Scientist: The target is the helicase ATP-binding domain of putative ATP-dependent RNA helicase R563, from Acanthamoeba polyphaga mimivirus.

Target sequence: INPKTPYKGLLIYHRIGAGKTCTAIKIAENFKNKSKIMIVVPASLKGNFRSELRSLCADDHYLTSKERSELKILHPSSDEYKSIIKVSDDRIDKYYTIYSYNKFVDLIKQNKINLTNTLLIIDEVHNMISETGTYYESLYETIHSAPDNMRLVIMTATPIFDKPNEIALTMNLLVRN

Starting minibinder: MEEELQKIVEEYKEKFAELGYDPKLYYKPEYGVFVLQVTKIDNPEDEINLIFRPGPDSVPLIELLAKADLGAVAQ

This is the structural model for those sequences.
């Protein structure tokens, strides 16, 4: 993806769900030395996103081949296991900022979110699109007021073309007026 | 642009196939977007849809995705 182009939105829809996170990580790894990477996920799934970053989706960047072998034989509650995970998380945190939906919205309301030169990735975006939720208004305003060098990736496992009201709200995030 | 993007998708079809995927490109004029539908050859119910606006990023995006193993972590 060329950083000289105007703001562009991308939606990733995966029917079974598992491959969309890896797709998003492959995209983010292409940008990590050029842009800030900001990840917004359900709070319950923050651990899963970190686990995907430790997988081969990010090659050996955040967990080396030797560390993978060690984790296979170590007890998960051992100090050695926990130390390896912490070192890996420290590597991840150099490049990735990971927020829950609530934290992201709270920071928006505090005017503490700066999307200049940022790749913003929102997982399970259908949870923020609900007509009854306050998330959508905050999200819409933030995306459409963002600088031109911001890029958006939104992801969902929900079949958006089968739900006309959700398709309209989703496309409003991708299409700038 | 659709004709150009169809040629690019066709150009990368072998790379997608090496990963076990079949790509199909559709344009949705009611929304002004392309849909790149990437389906597992051995399980057509396992599909990834990438939806994007036409623009300068369209070709680089397709090229990036042709090199990615989109399902590696699911296994």
């Amino acid at each position: 993806i060329n950083p000289k182009t105007p703001y562009k939105g991308l939606l990733i829809y995966h029917r079974i769900g598992a491959g969309k996170t890896c797709t998003a990580i492959k995209i983010a790894e292409n940008f990590k030395n050029k842009s800030k990477i900001m990840i917004v996920v359900p709070a319950s799934l923050k651990g899963n996103f970190r686990s995907e970053l430790r997988s081969l989706c990010a090659d050996d960047h955040y967990l080396t081949s030797k560390e993978r072998s060690e984790l296979k034989i170590l007890h998960p509650s051992s100090d050695e296991y926990k130390s390896i995970i912490k070192v890996s998380d420290d590597r991840i945190d150099k490049y990735y900022t990971i927020y829950s939906y609530n934290k992201f919205v709270d920071l928006i309301k505090q005017n503490k979110i700066n999307l200049t030169n940022t790749l913003l990735i929102i997982d399970e975006v259908h949870n923020m699109i609900s007509e009854t939720g306050t998330y959508y208004e905050s999200l819409y305003e933030t995306i459409h007021s963002a600088p031109d060098n911001m890029r958006l990736v939104i992801m969902t496992a929900t079949p958006i073309f089968d739900k006309p009201n959700e398709i309209a709200l989703t496309m409003n995030l991708l299409v700038r007026n | 642009m659709e004709e150009e993007l169809q040629k690019i998708v066709e150009e990368y079809k072998e790379k997608f196939a090496e990963l076990g995927y079949d790509p199909k490109l559709y344009y949705k004029p009611e929304y002004g977007v392309f849909v790149l539908q990437v389906t597992k050859i051995d399980n057509p119910e396992d599909e990834i849809n990438l939806i994007f606006r036409p623009g300068p990023d369209s070709v680089p995006l397709i090229e990036l995705l042709a090199k990615a193993d989109l399902g590696a972590v699911a296994q």

All structures and binding effects here are inferred by computation, not observed.

The first round changes R to P at position 53, a binder loop residue resting against target V175. Does that weaken the interaction?

Colleague: No, the predicted interaction tightens, and this becomes the working design. P53 only grazes target G9, L174 and V175, while binder I48 gains contact with target G19. Proline may help by stiffening the loop.

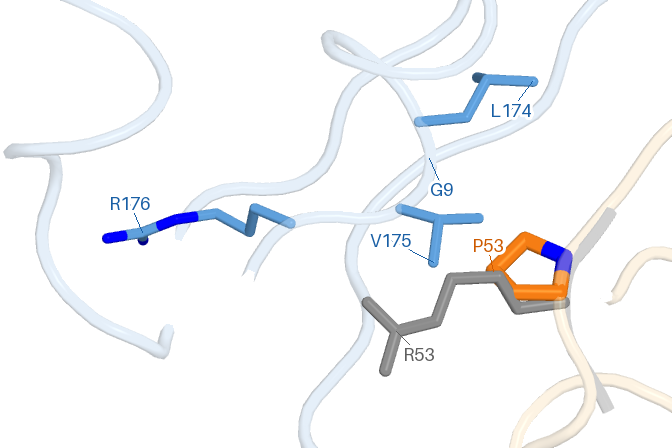
R to P at position 53, with the old side chain gray, the new one orange, and target G9, L174, V175 and R176 blue. In every panel, a dashed line is a polar contact in that particular model; some don't hold up in repeat predictions, and the text doesn't count them.

Scientist: Binder loop residue E45 brushes target I16. Is E to V at position 45 better or worse?

Colleague: Neither; predicted binding is about the same, so E45 stays. Valine settles against target I16, but that hydrophobic contact seems to add little.

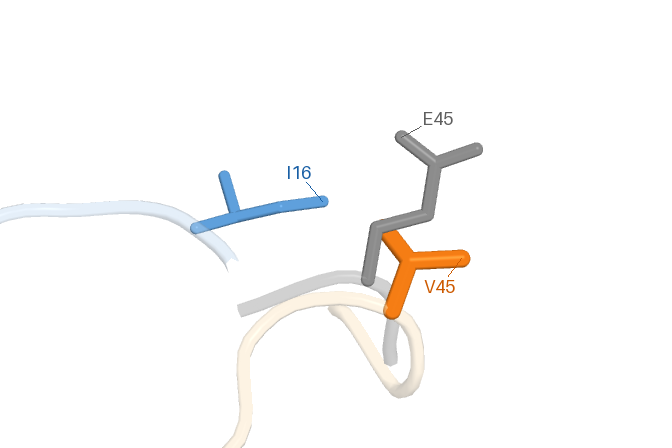
E to V at position 45, beside target I16.

Scientist: Next come I to S at position 48, in the third strand, with L to H at 64 and V to L at 73, in the second helix. I48 touches target H14 and G19, L64 target I27 and N30, and V73 target A18. Does the variant hold on as well?

Colleague: No, it is predicted to hold less well and is dropped. Its placement is too uncertain to describe contacts. Making two hydrophobic contact residues polar may be the cost, though no substitution is isolated.

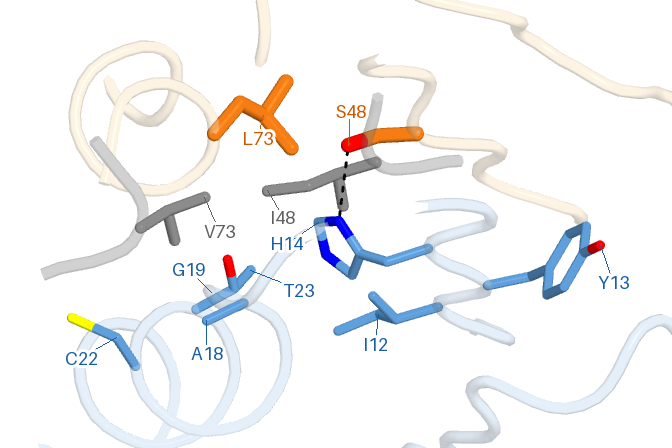
I to S at position 48 and V to L at 73, with target H14, A18 and G19.

Scientist: Following L to I at position 64 alone, against target I27 and N30, how does the binder compare?

Colleague: It is expected to bind comparably, and leucine stays. Isoleucine keeps both contacts, as suits a similarly sized hydrophobic side chain.

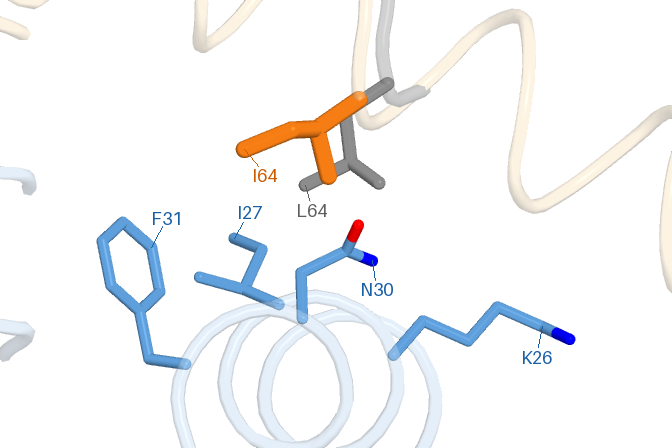
L to I at position 64, with target K26, I27, N30 and F31.

Scientist: D69, in the binder's second helix, skims target C22 and K26. Which way does D to T at position 69 shift affinity?

Colleague: Sharply upward in the predictions, so T69 joins the working design. It only grazes target T23, but other contacts shift. Binder E45 meets target I16, binder N49 adds a hydrogen bond to the target Y13 backbone, and binder L50 moves from target L10 to I12. Binder P56 and L61 lose target T5 and L10, respectively. Removing the charge may let the binder seat better.

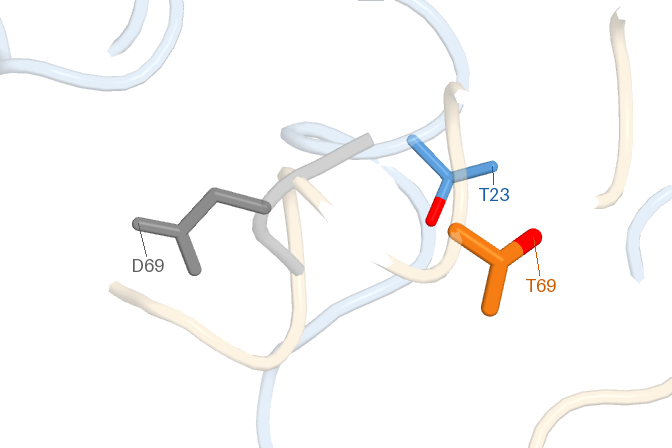
D to T at position 69 near target T23, with the old binder laid onto the new pose.

Scientist: Binder L64 now lies against target I1, N30 and F31. Does L to A at position 64 weaken the interaction?

Colleague: Yes, the modelled interaction weakens, so leucine stays. Alanine makes no lasting target contact, probably being too short to reach this largely hydrophobic patch.

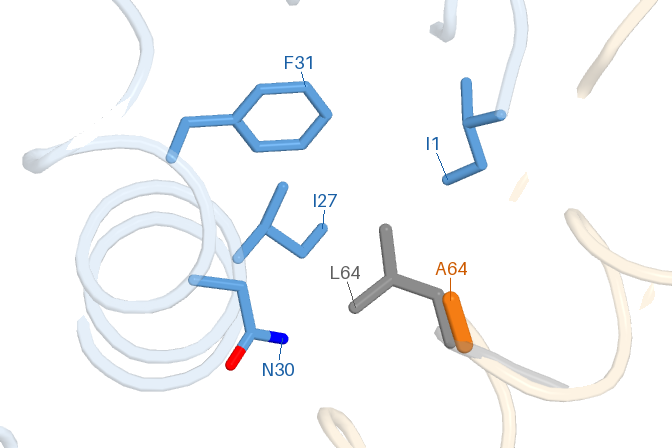
L to A at position 64, with target I1, I27, N30 and F31.

Scientist: Binder strand residue N49 rests on target Y13, pairs with its backbone and makes that extra hydrogen bond. Is N to L at position 49 better or worse?

Colleague: About the same in predicted binding, so N49 remains. Leucine loses the extra bond but keeps the pairing and packing, suggesting that bond is dispensable.

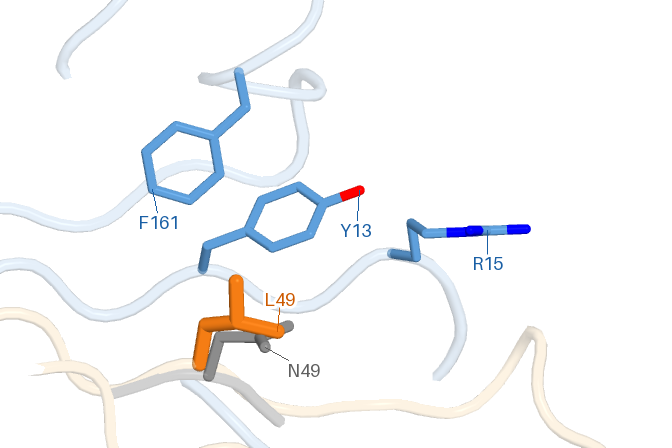
N to L at position 49, with target Y13, R15 and F161.

Scientist: Binder helix residue A68 touches target K26. With A to V at position 68, does it hold on as well?

Colleague: Yes, just as well by prediction, and A68 stays. Valine touches target K26 and I27, while binder L65 loses I27, so the changes may cancel.

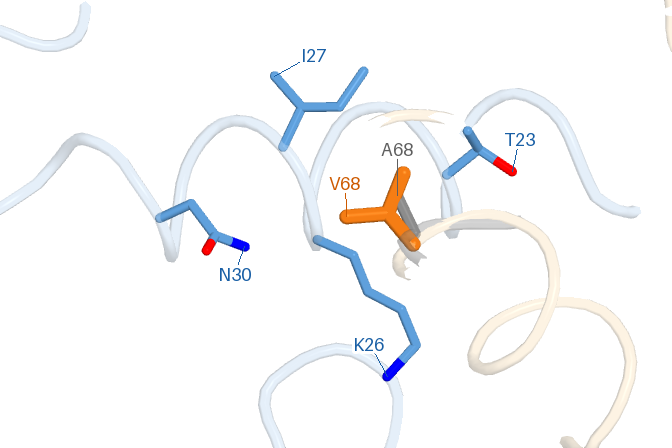
A to V at position 68, with target T23, K26, I27 and N30.

Scientist: Binder strand residue E47 meets target R15 through backbone pairing, packing and a salt bridge. How does E to I at position 47 compare?

Colleague: Computed binding is comparable, and E47 stays. Isoleucine only brushes target H14 and R15, so those interactions apparently contribute little overall.

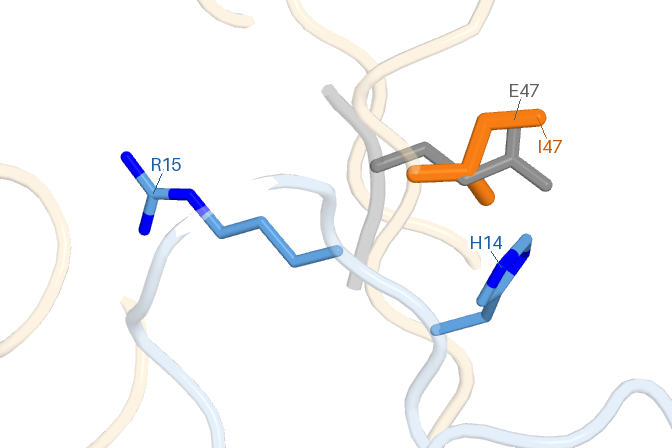
E to I at position 47, with target H14 and R15.

Scientist: This round combines D to S at position 42, E to L at 47 and N to L at 49. Loop residue D42 has no stable target contact; the others pair with target R15 and Y13. Which way does affinity move?

Colleague: Neither way in the predictions, so none is kept. S42 stays unengaged, and both leucines preserve backbone pairing and rest on target Y13, with L47 also against target R15. The backbone seems to matter more than side-chain polarity here.

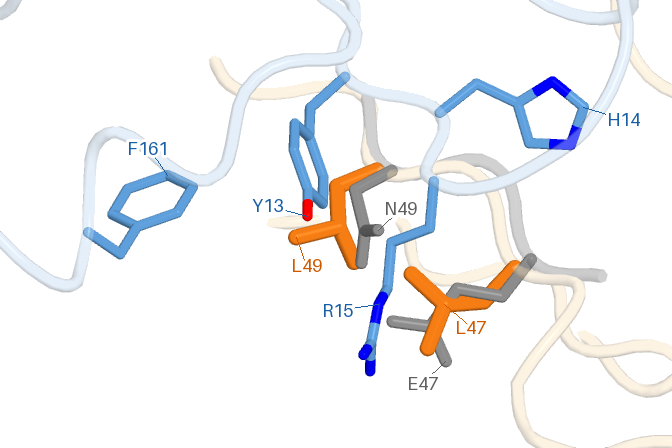
E to L at position 47 and N to L at 49, with target Y13, H14, R15 and F161.

Scientist: Now take I to H at position 51, F to W at 52 and S to D at 58. On the binder's strand, I51 pairs with target L11 and touches L11 and F161, while F52 skims target G9 and L10. Helix residue S58 makes no lasting contact. Does the interaction weaken?

Colleague: No, it is predicted to tighten, and all three enter the working design. H51 keeps those contacts and adds a hydrogen bond to the target L11 backbone. Binder W52 and L50 press against target L10, although binder E47 loses its hold on target R15. The added bond or the larger aromatic ring could help, but their effects aren't separated.

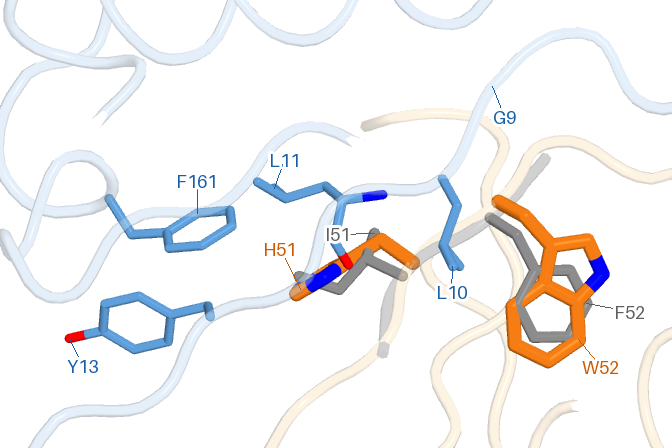
I to H at position 51 and F to W at 52, with target L10, L11 and F161.

Scientist: What about P to E at position 53, L to K at 64 and A to L at 68? P53 now touches target L174 and V175, L64 target I1, N30 and F31, and A68 target K26. Better or worse?

Colleague: Far worse; predicted binding drops steeply, and the set is discarded. The binder sits differently, with E53 hydrogen bonding to target H14 and R15, K64 touching target F161 and salt bridging to D162, and L68 on target F161 and I167. Putting charges against two hydrophobic patches may disfavor the earlier arrangement.

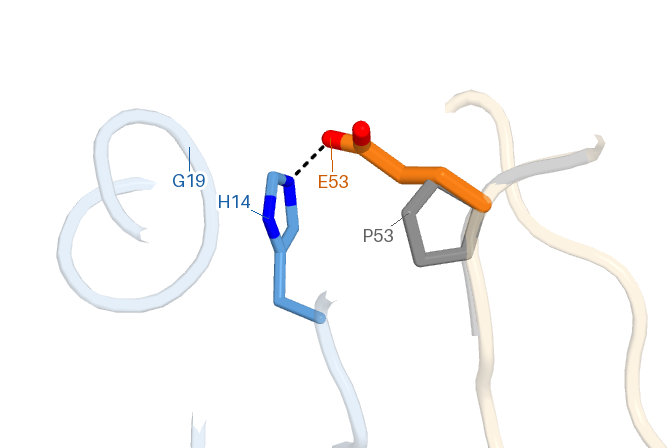
P to E at position 53, with target H14 and G19 and the old binder laid onto the new pose.

Scientist: Consider E to L at position 45, H to K at 51 and D to E at 57. Binder E45 touches target I16, H51 target L11 and F161, and loop residue D57 target T5. Does this hold on as well?

Colleague: No, it is expected to hold less well, so none stays. The packing persists, E57 adds a salt bridge to target R151, and binder E47 again pairs with target R15. But K51 lacks histidine's extra bond to target L11 and puts a charge by hydrophobic residues, which may outweigh the gains.

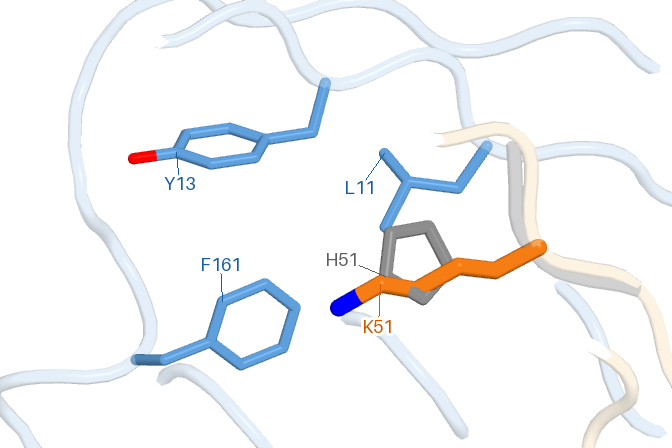
H to K at position 51, with target L11, Y13 and F161.

Scientist: In the binder's loops, E45 touches target I16, D46 hydrogen bonds to target H14, and P56 grazes target P6. Following E to Q at position 45, D to E at 46 and P to L at 56, how does it compare?

Colleague: Modelled binding is worse, and the working design stands. Q45 keeps target I16, E46 trades the bond for contact with target G17, and L56 finds no steady partner. Binder E47 regains target R15. The lost hydrogen bond or a looser loop could be responsible.

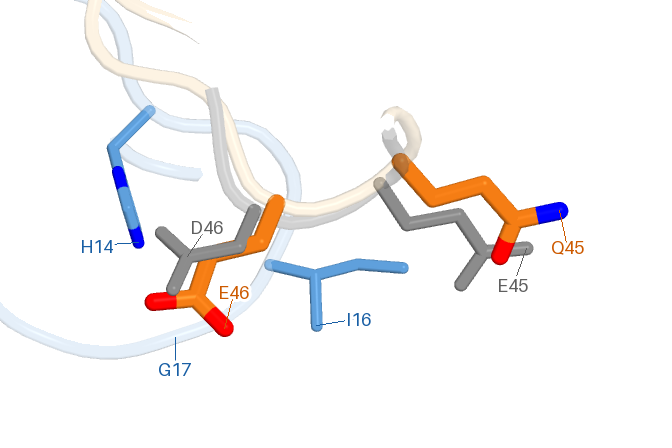
D to E at position 46 and E to Q at 45, with target H14, I16 and G17.

Scientist: Binder helix residue A72 sits against target C22 and T23. Which way does A to S at position 72 shift affinity?

Colleague: Predicted affinity is essentially unchanged, so alanine stays. Serine keeps the packing and adds hydrogen bonds to target G19 and T23, which may merely repay the cost of taking its hydroxyl out of water.

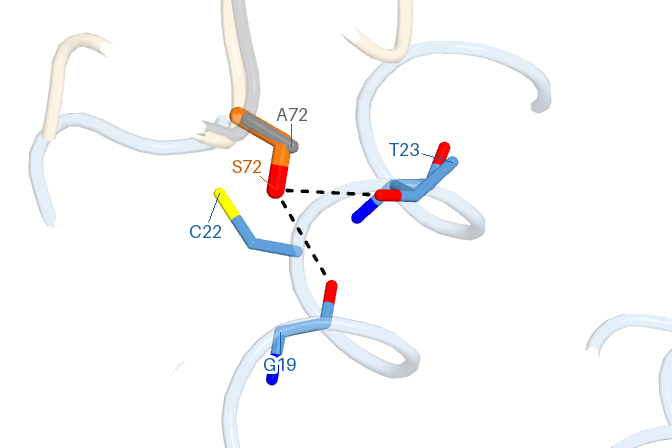
A to S at position 72, with target G19, C22 and T23.

Scientist: Do K to R at position 40, P to Y at 53 and K to E at 67 weaken the interaction? Of these binder residues, only P53 steadily touches the target, at L174 and V175.

Colleague: No, the computed interaction is essentially unaffected, and none is kept. Tyrosine covers the same hydrophobic pair, suggesting either ring suits it, while R40 and E67 remain unengaged.

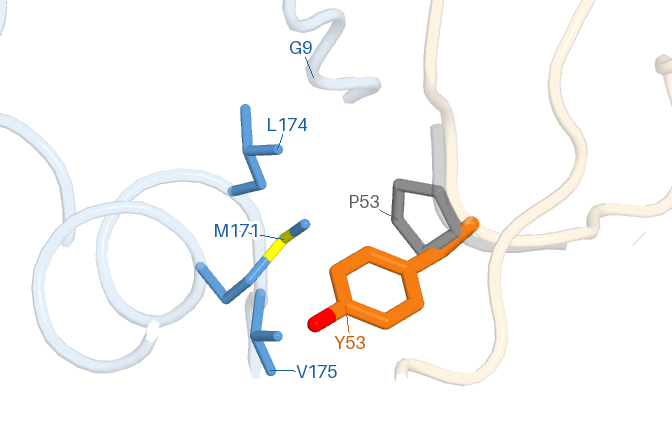
P to Y at position 53, with target G9, M171, L174 and V175.

Scientist: I'm weighing E to S at position 47, D to M at 57 and L to K at 65. Binder E47 skims target Y13, H14 and R15, D57 touches target T5, and helix residue L65 target L10 and I27. Better or worse?

Colleague: Worse; predicted binding drops, so they are left out. S47 stays marginal, M57 moves to target I1, which binder L64 loses, and binder L50 gains target T23. K65 keeps target L10 but loses I27. Lysine plausibly suits that hydrophobic site poorly, though it isn't tested alone.

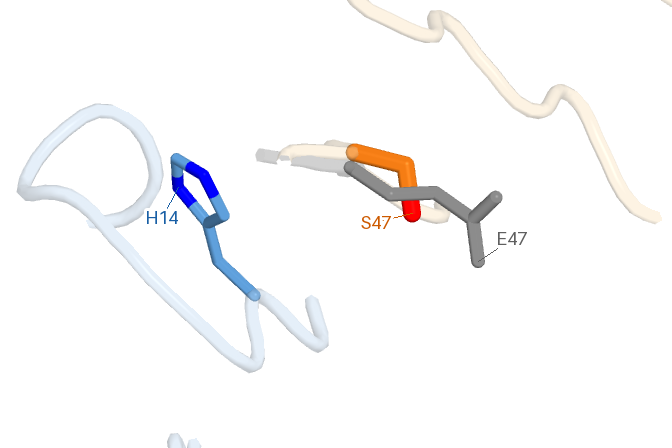
E to S at position 47, beside target H14.

Scientist: Along the binder's second helix, take A to T at position 68, G to Y at 71 and A to Y at 72. A68 touches target K26, G71 grazes it, and A72 meets target C22 and T23. Does it still hold on as well?

Colleague: No, it is predicted to hold far less well and is set aside. T68 touches target T23 and K26, Y71 target C22 and K26, and Y72 target H14, A18 and G19. Binder E47 recovers target R15, but binder Y31, D46 and I48 lose their respective contacts with target F161, H14 and G19. The added bulk probably disturbs a close fit.

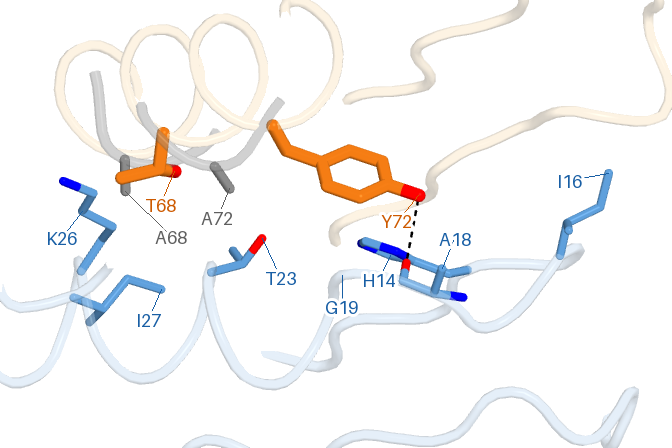
A to Y at position 72 and A to T at 68, with target H14, A18, G19, T23 and K26.

Scientist: Which design is best overall?

Colleague: The one carrying H51, W52, P53, D58 and T69. It is predicted to bind far better than the start, with a confidently modelled interface.

Its sequence: MEEELQKIVEEYKEKFAELGYDPKLYYKPEYGVFVLQVTKIDNPEDEINLHWPPGPDDVPLIELLAKATLGAVAQ

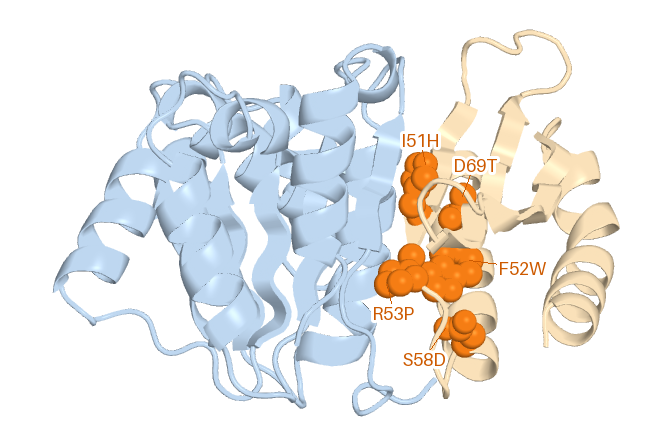
The whole final complex, with the target pale blue, the binder pale orange and side chains that differ from the start as orange spheres.

Scientist: What does this target want from a binder?

Colleague: The predictions favor a binder strand whose positions 49 and 51 pair with the backbone of target Y13 and L11. H51 and W52 are favored as part of a set with D58, while 47 and 49 tolerate hydrophobic replacements. In the binder's loops, proline or tyrosine at 53 covers target L174 and V175, and the best design keeps Y31 on target F161, I167 and M171, and D46 bonded to target H14.

On the binder's helix, they favor threonine over aspartate at 69, leucine or isoleucine at 64, probably a hydrophobic residue at 65, and small side chains at 68, 71 and 72. They argue against shrinking 64 to alanine and, from combined substitutions only, against lysine at 51, 64 or 65, glutamate at 53, and bulky rings at 71 and 72.